The target is a bacterial ribbon-helix-helix protein CopG domain-containing protein.

Target sequence: MIFLNKESDKKVRIKVRLYEEESEKLKRCASACGLSQSALIRQLCKGKAPKPQPQKEFWELLNALYDVHNSFQKCSKYEPSALEICKEIECLILDLQEAG

Starting antibody Fv, numbered sequentially along each chain: VH: DVQLQESGPSLVKPSQTLSLTCSVTGDSISRDRWSWIRKFPGNRLEYMGYVNYSGRTYYNPSLKSRISITRDTSKNQYYLDLNSVTTEDTATYYCANLQYGYWGQGTLVTVSA VL: DIVLTQSPATLSVTPGNSVSLSCRASQSVINWVHWYQQKSHESPRLLIKYEDTLESGIPSRFRGRGRGTRFRLSINSVETEDFGMYFCQQSFILPYTFGGGTKLEIK

Predicted complex (target, then binder):
């Protein structure tokens, strides 16, 4: 479930259907970054790379991003908008690799 | 339409600096990552590095401290400097945005005495 | 660095026949392999992203398959315009690396 949640900004609720595996990967990625799922999705939509902490979480986040990208890339055959999410994840993977 | 065009000298002497410009039209270089790739005689391609949306760079470790990639967002251009070249740096040099599959036409640079 | 090994180095084919080009990675890259075509005096042209996703405008006779360390590009019923060099490239981890290429030439 995805929604925008910040009082100073107008937020719109959206509902997205994810396969169970995709939902689990998103949950793990948000946890690795210390973010809620909504906060992670908002950062991804803005093209921002979340920063992991500490070194173990860095590799967990990177691996989770590969998994999430694979899930969205497979979904792109049925939902073309998933391609834009893939591009944002690609940028985040590179941002993390630059930092590591 | 996004177009990338390499420009610079086609002949460079050993030990000098190879300097190239990529001019980009149809998109802004202040977004995404903008790369340099080279193709050696014999068709071997080497990824050289990029400059990203914030002006930070990544360089292939194989080039160590010889490479510098910079940009000028007001001219929508980014640049390659490769120091201390040898004849082994003779190659066709491409600028590219790999995420979207944009490539320049390539420019052959020969390093020769 | 991840080494991509392409085989064969040269593949001769009569137009109308089908071919398959191989790319093997030195470690798993999951599906982070892309295929390029490069004709003489041209820049590389992206054909397929992420193992099997055909780029817009690329004929459906091109097909990618693979996962992990083994990848193939198939061309069903080769046309005269398909002759040239083919490269695989990985974007799993920096630095990006390319295969040594396969030259597709007329038999």
């Amino acid at each position: 479930m995805i929604f925008l949640n910040k009082e100073s900004d107008k937020k719109v609720r959206i509902k997205v259907r994810l396969y169970e595996e995709e939902s689990e990967k998103l949950k793990r990625c948000a946890s690795a970054c210390g973010l809620s799922q909504s906060a992670l999705i908002r950062q991804l939509c803005k093209g921002k790379a979340p920063k992991p902490q500490p070194q173990k979480e860095f590799w967990e986040l990177l691996n989770a991003l590969y998994d999430v990208h694979n899930s969205f890339q497979k979904c792109s055959k049925y939902e073309p908008s998933a391609l834009e999410i893939c591009k944002e994840i690609e940028c985040l993977i590179l941002d993390l690799q630059e930092a590591g | 339409d996004v177009q990338l065009q390499e420009s610079g000298p086609s002949l460079v002497k050993p030990s000098q600096t190879l300097s190239l410009t990529c001019s980009v039209t149809g998109d802004s270089i202040s977004r995404d990552r903008w790369s340099w790739i080279r193709k050696f005689p014999g068709n071997r391609l080497e990824y050289m590095g990029y400059v990203n949306y914030s002006g930070r760079t990544y360089y292939n470790p194989s080039l160590k401290s010889r490479i510098s990639i910079t940009r000028d967002t007001s001219k929508n251009q980014y640049y390659l400097d490769l120091n201390s070249v040898t004849t082994e740096d003779t190659a066709t040099y491409y600028c590219a945005n790999l995420q979207y599959g944009y490539w320049g036409q390539g420019t052959l640079v020969t390093v020769s005495a | 660095d991840i080494v991509l090994t392409q085989s064969p180095a040269t593949l001769s084919v009569t137009p109308g026949n089908s071919v398959s080009l191989s790319c093997r990675a030195s470690q798993s890259v999951i599906n982070w392999v892309h295929w390029y075509q490069q004709k003489s005096h041209e820049s590389p042209r992206l054909l397929i992203k992420y193992e099997d996703t055909l780029e817009s405008g690329i004929p459906s006779r091109f097909r990618g398959r693979g996962r992990g360390t083994r990848f193939r590009l198939s061309i069903n019923s080769v046309e005269t315009e398909d002759f040239g060099m083919y490269f695989c490239q990985q974007s799993f981890i920096l630095p990006y690396t390319f295969g040594g290429g396969t030259k597709l030439e007329i038999k």

Every structure and binding outcome here is computed, and none has been measured.

What follows from VH Gln99Trp with VL Tyr50Ser? In the starting parent, the glutamine hydrogen-bonds to target Lys87 and Glu90, while the tyrosine lies against target His69, Gln73 and Glu90, hydrogen-bonding to the last.

Prediction: Computed binding is greatly reduced, and the complex cannot be placed reliably. A bulky indole may fit poorly among these charged residues, though either mutation could be responsible.

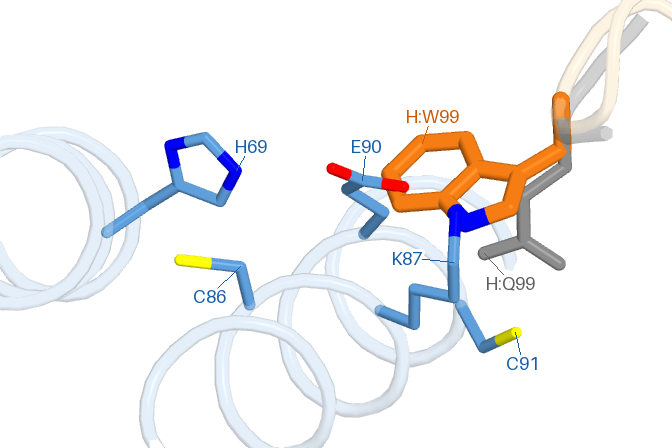
VH Gln99Trp is overlaid on the parent's pose near target Lys87 and Glu90, with the old side chain gray, the new orange and target residues blue. Only one of the repeated predictions is pictured each time, with dashes for its possible hydrogen bonds; the description keeps to bonds found in a majority of the models.

How does VH Arg33Met/Gln99Tyr fare? The arginine rests on target Leu94 and forms salt bridges with Asp95 and Glu98, and the glutamine links target Lys87 and Glu90.

Prediction: The calculation strongly disfavors this variant and finds no dependable binding mode. Methionine cannot replace the arginine's charge, which is a plausible cost, but the aromatic ring at VH 99 may also matter.

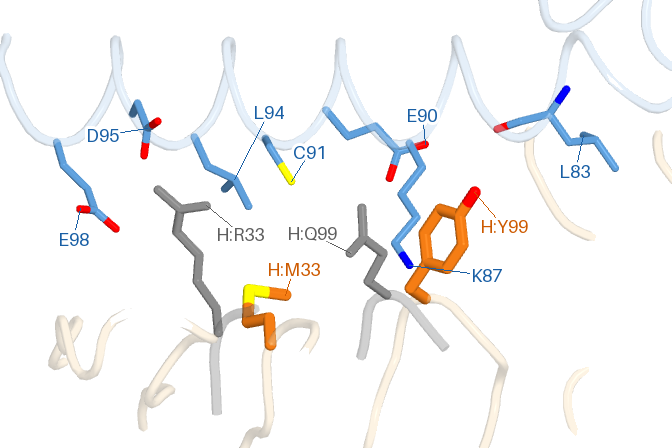
VH Arg33Met/Gln99Tyr is shown with target Lys87, Glu90, Leu94, Asp95 and Glu98.

What does VL Asn31Ile/Asp52Asn do? The original asparagine only grazes target Asn70 and Gln73, whereas the aspartate pairs with target Lys77.

Prediction: A much weaker binder is expected, and its position on the target is uncertain. Removing a salt bridge and putting a hydrophobic group beside polar amides could both contribute.

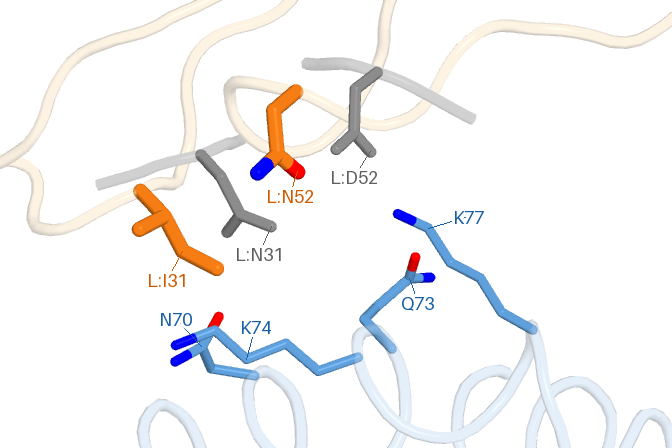
VL Asn31Ile/Asp52Asn appears beside target Asn70, Gln73 and Lys77.

What is the effect of VL Tyr96Phe, which removes the hydroxyl from a ring resting on target Leu94?

Prediction: Modelled binding is improved, and this variant becomes the parent. Phenylalanine keeps the contact, and its less polar ring probably suits the leucine better. Elsewhere, VH Tyr53 gains packing against target Cys91, VL Arg67 no longer sits near the like-charged target Lys74, and the VH Gln99 backbone loses a hydrogen bond to target Lys87.

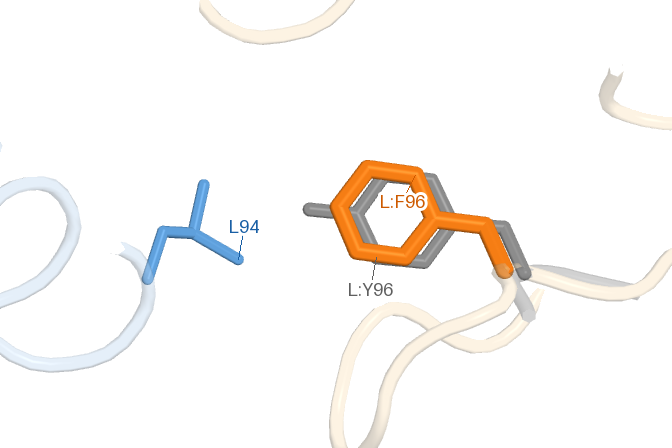
VL Tyr96Phe is shown with target Leu94.

How does VH Tyr50Ile/Tyr100Phe compare with this parent? VH Tyr50 leans on target Glu98 and hydrogen-bonds to it, and VH Tyr100 lies against target Lys87.

Prediction: It underperforms by a wide margin in silico. Isoleucine scarcely reaches target Glu98, phenylalanine makes no lasting contact, and VH Gln99 loses its hold on target Lys87. Tyrosine's reach and hydroxyl may suit these charged neighbors, though the two mutations cannot be separated.

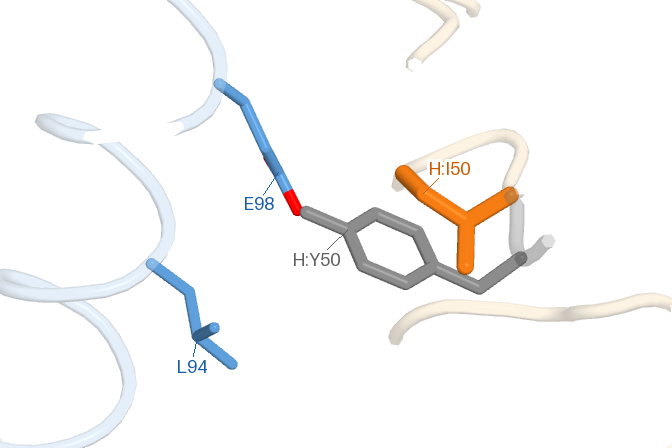
VH Tyr50Ile is drawn with target Leu94 and Glu98.

What happens with VH Gln99Pro alone? The glutamine touches target Lys87 and hydrogen-bonds to that residue's backbone and to target Glu90.

Prediction: The mutation is predicted to be highly deleterious, leaving no well-defined complex. Proline lacks glutamine's hydrogen-bonding side chain and may also distort CDR-H3.

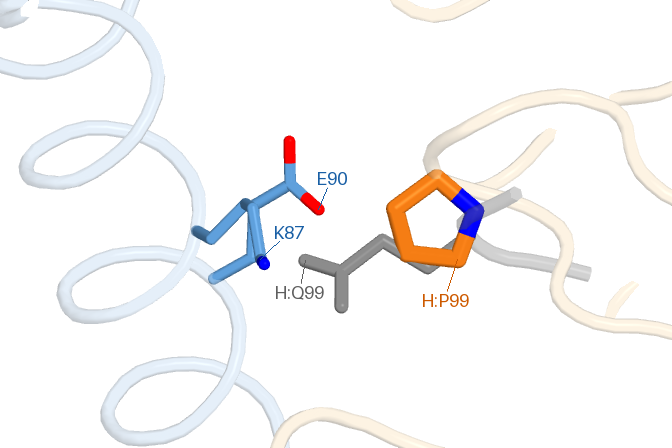
VH Gln99Pro appears with target Lys87 and Glu90.

What comes of VL Asn31Val/Trp32Phe? The asparagine brushes target Asn70 and Gln73, while the tryptophan spans target Tyr66, His69, Glu90 and Ile93.

Prediction: Predicted binding is sharply reduced. Valine makes only marginal contact, and phenylalanine retains target Tyr66 and His69 but loses Glu90 and Ile93. The smaller ring seems unable to bridge the two helical stretches, although valine may share the blame.

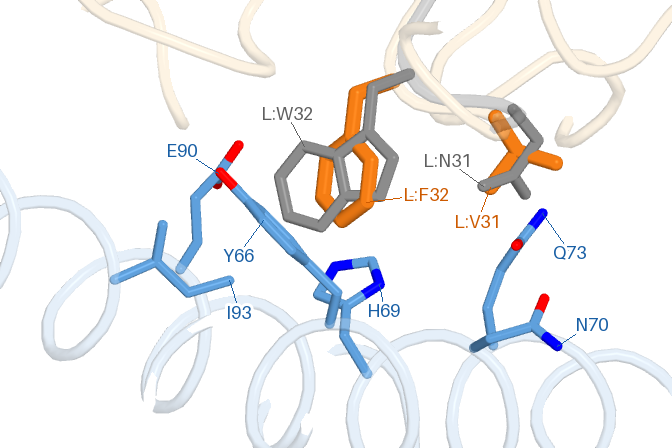
VL Asn31Val/Trp32Phe is shown with target Tyr66, His69, Asn70, Glu90 and Ile93.

How does VH Tyr53Phe with VL Asp52Glu perform? The tyrosine contacts target Cys91 and hydrogen-bonds to target Asp95 and the Gly47 backbone. The aspartate forms a salt bridge with target Lys77.

Prediction: The pair is disfavored by the calculation. Neither new residue keeps a stable contact, suggesting that the hydroxyl and the exact placement of the carboxylate may each matter.

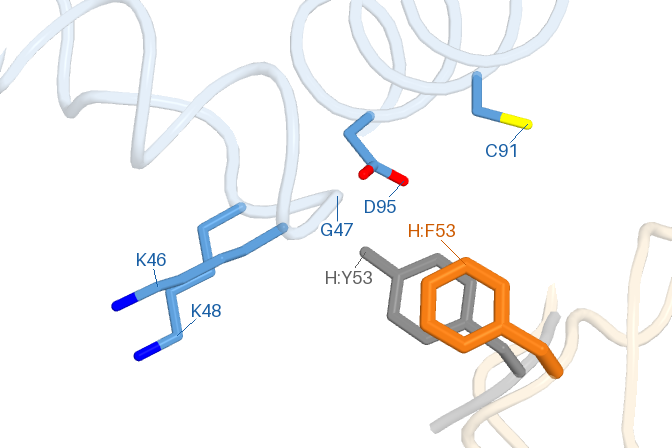
VH Tyr53Phe is drawn with target Gly47, Cys91 and Asp95.

What about VL Trp32Tyr/Phe96Leu? The tryptophan covers target Tyr66, His69, Glu90 and Ile93, and the phenylalanine meets target Leu94.

Prediction: This variant is expected to be a far weaker binder. No reliable arrangement emerges, perhaps because shrinking both side chains removes too much packing surface.

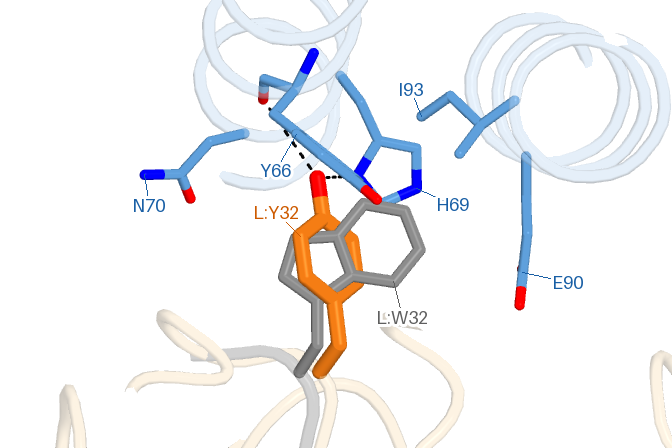
VL Trp32Tyr appears with target Tyr66, His69, Glu90 and Ile93.

What follows from VL Tyr50Asn/Thr53Leu? The tyrosine lies against target His69, Gln73 and Glu90 and hydrogen-bonds to Glu90. The threonine hydrogen-bonds to target Gln73.

Prediction: The variant outperforms the parent in silico and replaces it. The VL Asn50 backbone hydrogen-bonds to target Gln73, and VL Leu53 rests against the same residue. VL Asn31 and Asp52 also gain hydrogen bonds to it, while VL Lys49 forms a salt bridge with target Glu90. Removing the ring may let this polar network form, but neither mutation is tested alone.

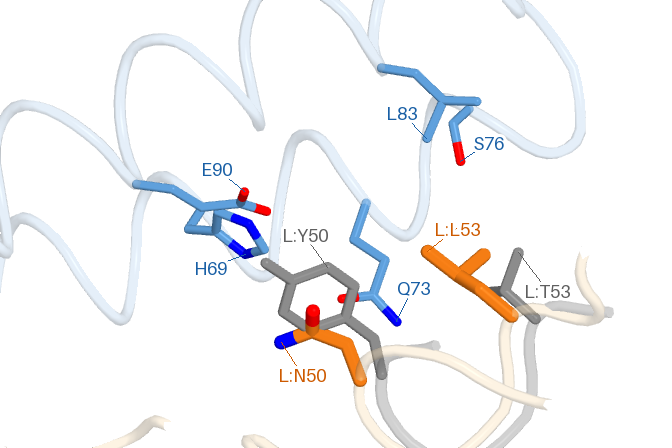
VL Tyr50Asn/Thr53Leu is shown with target His69, Gln73 and Glu90.

What does VH Tyr50Lys with VL Phe92Trp do? The tyrosine hydrogen-bonds to target Glu98. The phenylalanine sits on target Tyr66, and its backbone hydrogen-bonds to target Tyr66 and Gln97.

Prediction: Computed binding is much reduced. Lysine makes a salt bridge with target Glu98, but tryptophan trades target Tyr66 for Leu62, and VL Asn31 and Leu53 lose their contacts with target Gln73. The new charge pair apparently cannot offset these rearrangements.

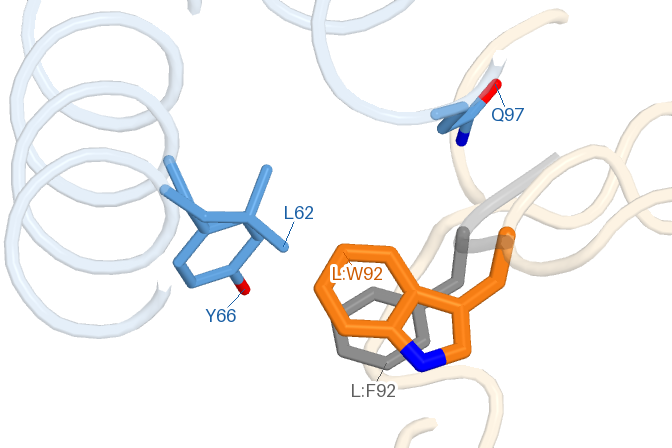
VL Phe92Trp is drawn with target Leu62, Tyr66 and Gln97.

How does VH Tyr100Leu with VL Asn50Ser fare? The tyrosine touches target Lys87, and the asparagine's backbone hydrogen-bonds to target Gln73.

Prediction: The combination is predicted to be strongly deleterious. Leucine finds no consistent partner, serine only skims target Gln73, and VL Asp52 loses its hydrogen bond there. Lost packing and a loosened polar network probably both contribute.

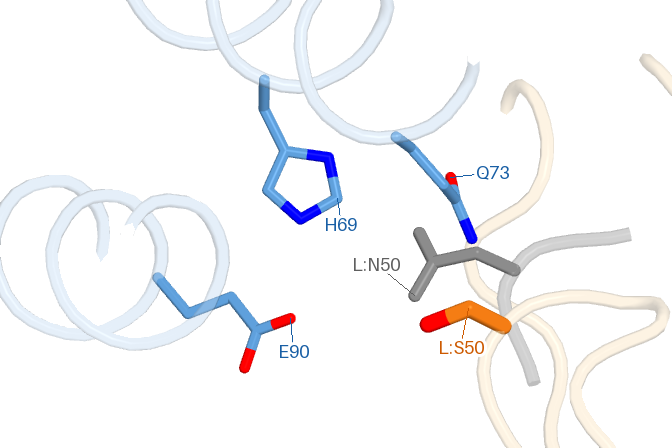
VL Asn50Ser appears with target His69, Gln73 and Glu90.

What happens with VH Gln99Gly/Tyr100Leu? Both parent residues contact target Lys87, and the glutamine hydrogen-bonds to it and to target Glu90.

Prediction: A weaker binder is expected. Glycine holds no persistent contact and leucine hardly reaches target Lys87, so CDR-H3 probably contributes little grip. The contacts do not explain why the penalty is milder than for other variants at VH 99.

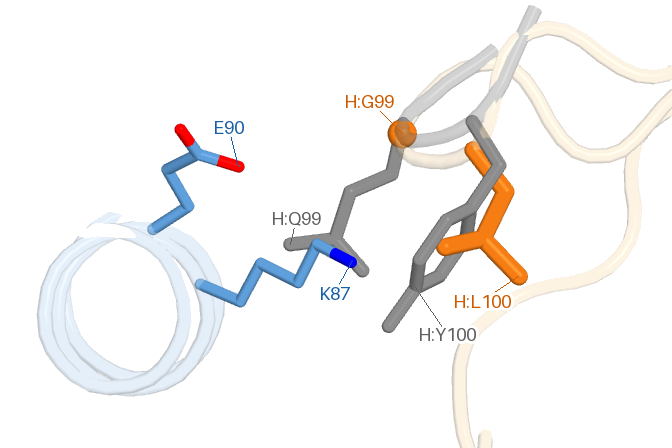
VH Gln99Gly/Tyr100Leu is shown with target Lys87 and Glu90.

What is the effect of VL Ile30Arg/Ile93Leu? These isoleucines rest on target Tyr66 and Gln97, respectively.

Prediction: The calculation favors this variant, which becomes the parent. Arginine preserves the packing on target Tyr66, adding a hydrogen bond to Asn63 and a salt bridge with Asp67, while leucine settles against target Trp59. Arginine's long stem and charged tip plausibly suit this mixed surface, though the leucine may also help.

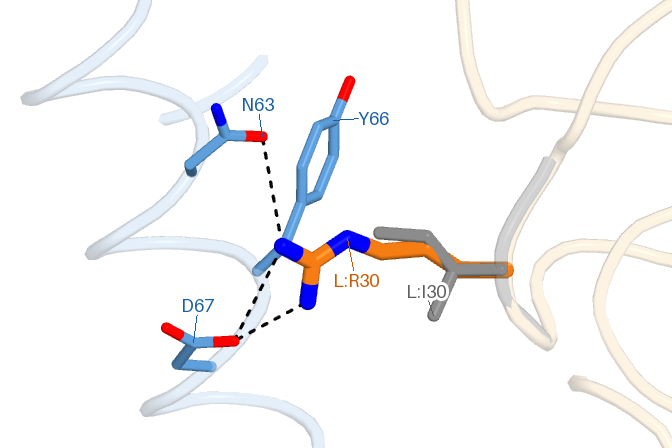
VL Ile30Arg is drawn with target Asn63, Tyr66 and Asp67.

What comes of VH Tyr53Gln with VL Asn50Asp? The tyrosine packs against and hydrogen-bonds to target Asp95, and the asparagine's backbone hydrogen-bonds to target Gln73.

Prediction: The variant underperforms in silico. Glutamine makes only glancing contact with target Asp95. Aspartate keeps the backbone bond but puts negative charge near target Glu90, so repulsion may compound the lost tyrosine contacts. VL Arg30 and Asn31 also lose hydrogen bonds.

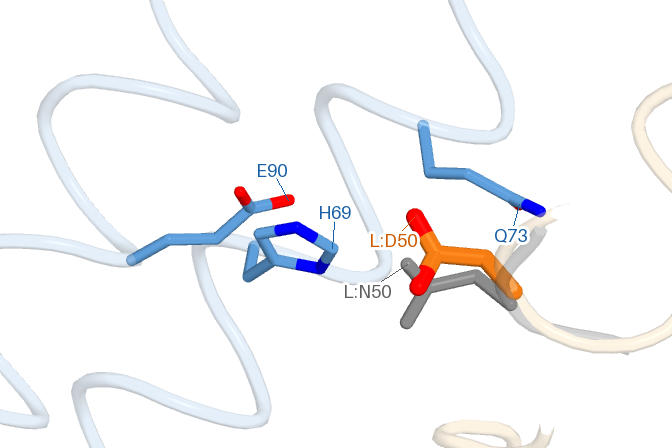
VL Asn50Asp appears with target His69, Gln73 and Glu90.

The best design overall carries VL Ile30Arg/Tyr50Asn/Thr53Leu/Ile93Leu/Tyr96Phe and an unchanged VH. Its predicted binding is greatly improved over the start, and its interface is modelled with confidence.

Final sequence: VH: DVQLQESGPSLVKPSQTLSLTCSVTGDSISRDRWSWIRKFPGNRLEYMGYVNYSGRTYYNPSLKSRISITRDTSKNQYYLDLNSVTTEDTATYYCANLQYGYWGQGTLVTVSA VL: DIVLTQSPATLSVTPGNSVSLSCRASQSVRNWVHWYQQKSHESPRLLIKNEDLLESGIPSRFRGRGRGTRFRLSINSVETEDFGMYFCQQSFLLPFTFGGGTKLEIK

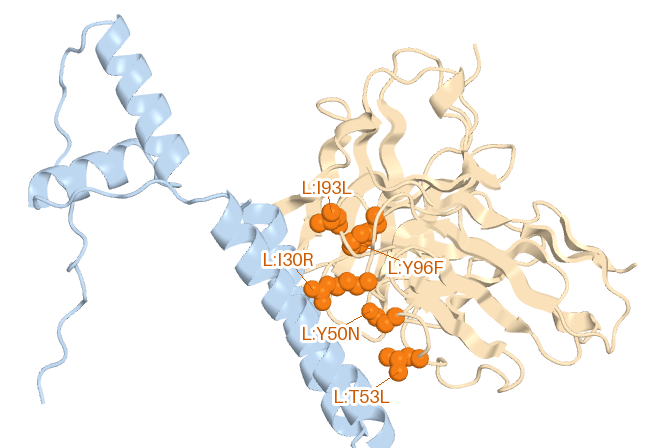
The final complex shows the target in pale blue, the binder in pale orange and the side chains changed from the start as orange spheres.

Against this helical surface, the predictions favor hydrophobic packing flanked by well-matched polar groups. VL Trp32 spans target Tyr66 and Ile93, VL Phe92 also covers target Tyr66, VL Leu93 meets target Trp59, and VL Leu94 and Phe96 contact target Leu94. Positive charge at VH 33, VL 30 and VL 49 complements the target's acids, while VL Asp52 pairs with target Lys77. Hydrogen-bonding VH Tyr50, Asn52 and Tyr53 serve target Asp95 and Glu98, and VH Gln99 and Tyr100 hold target Lys87. Around target Gln73, the preferred set is neutral asparagine at VL 31 and 50 with leucine at VL 53.

The predictions disfavor variants that replace VH Gln99, shrink VL Trp32, enlarge VL Phe92, swap out the contacting VH tyrosines, break salt bridges or place an acid near target Glu90. Apart from proline at VH 99, these cautions rest on paired mutations, so each position's share remains uncertain.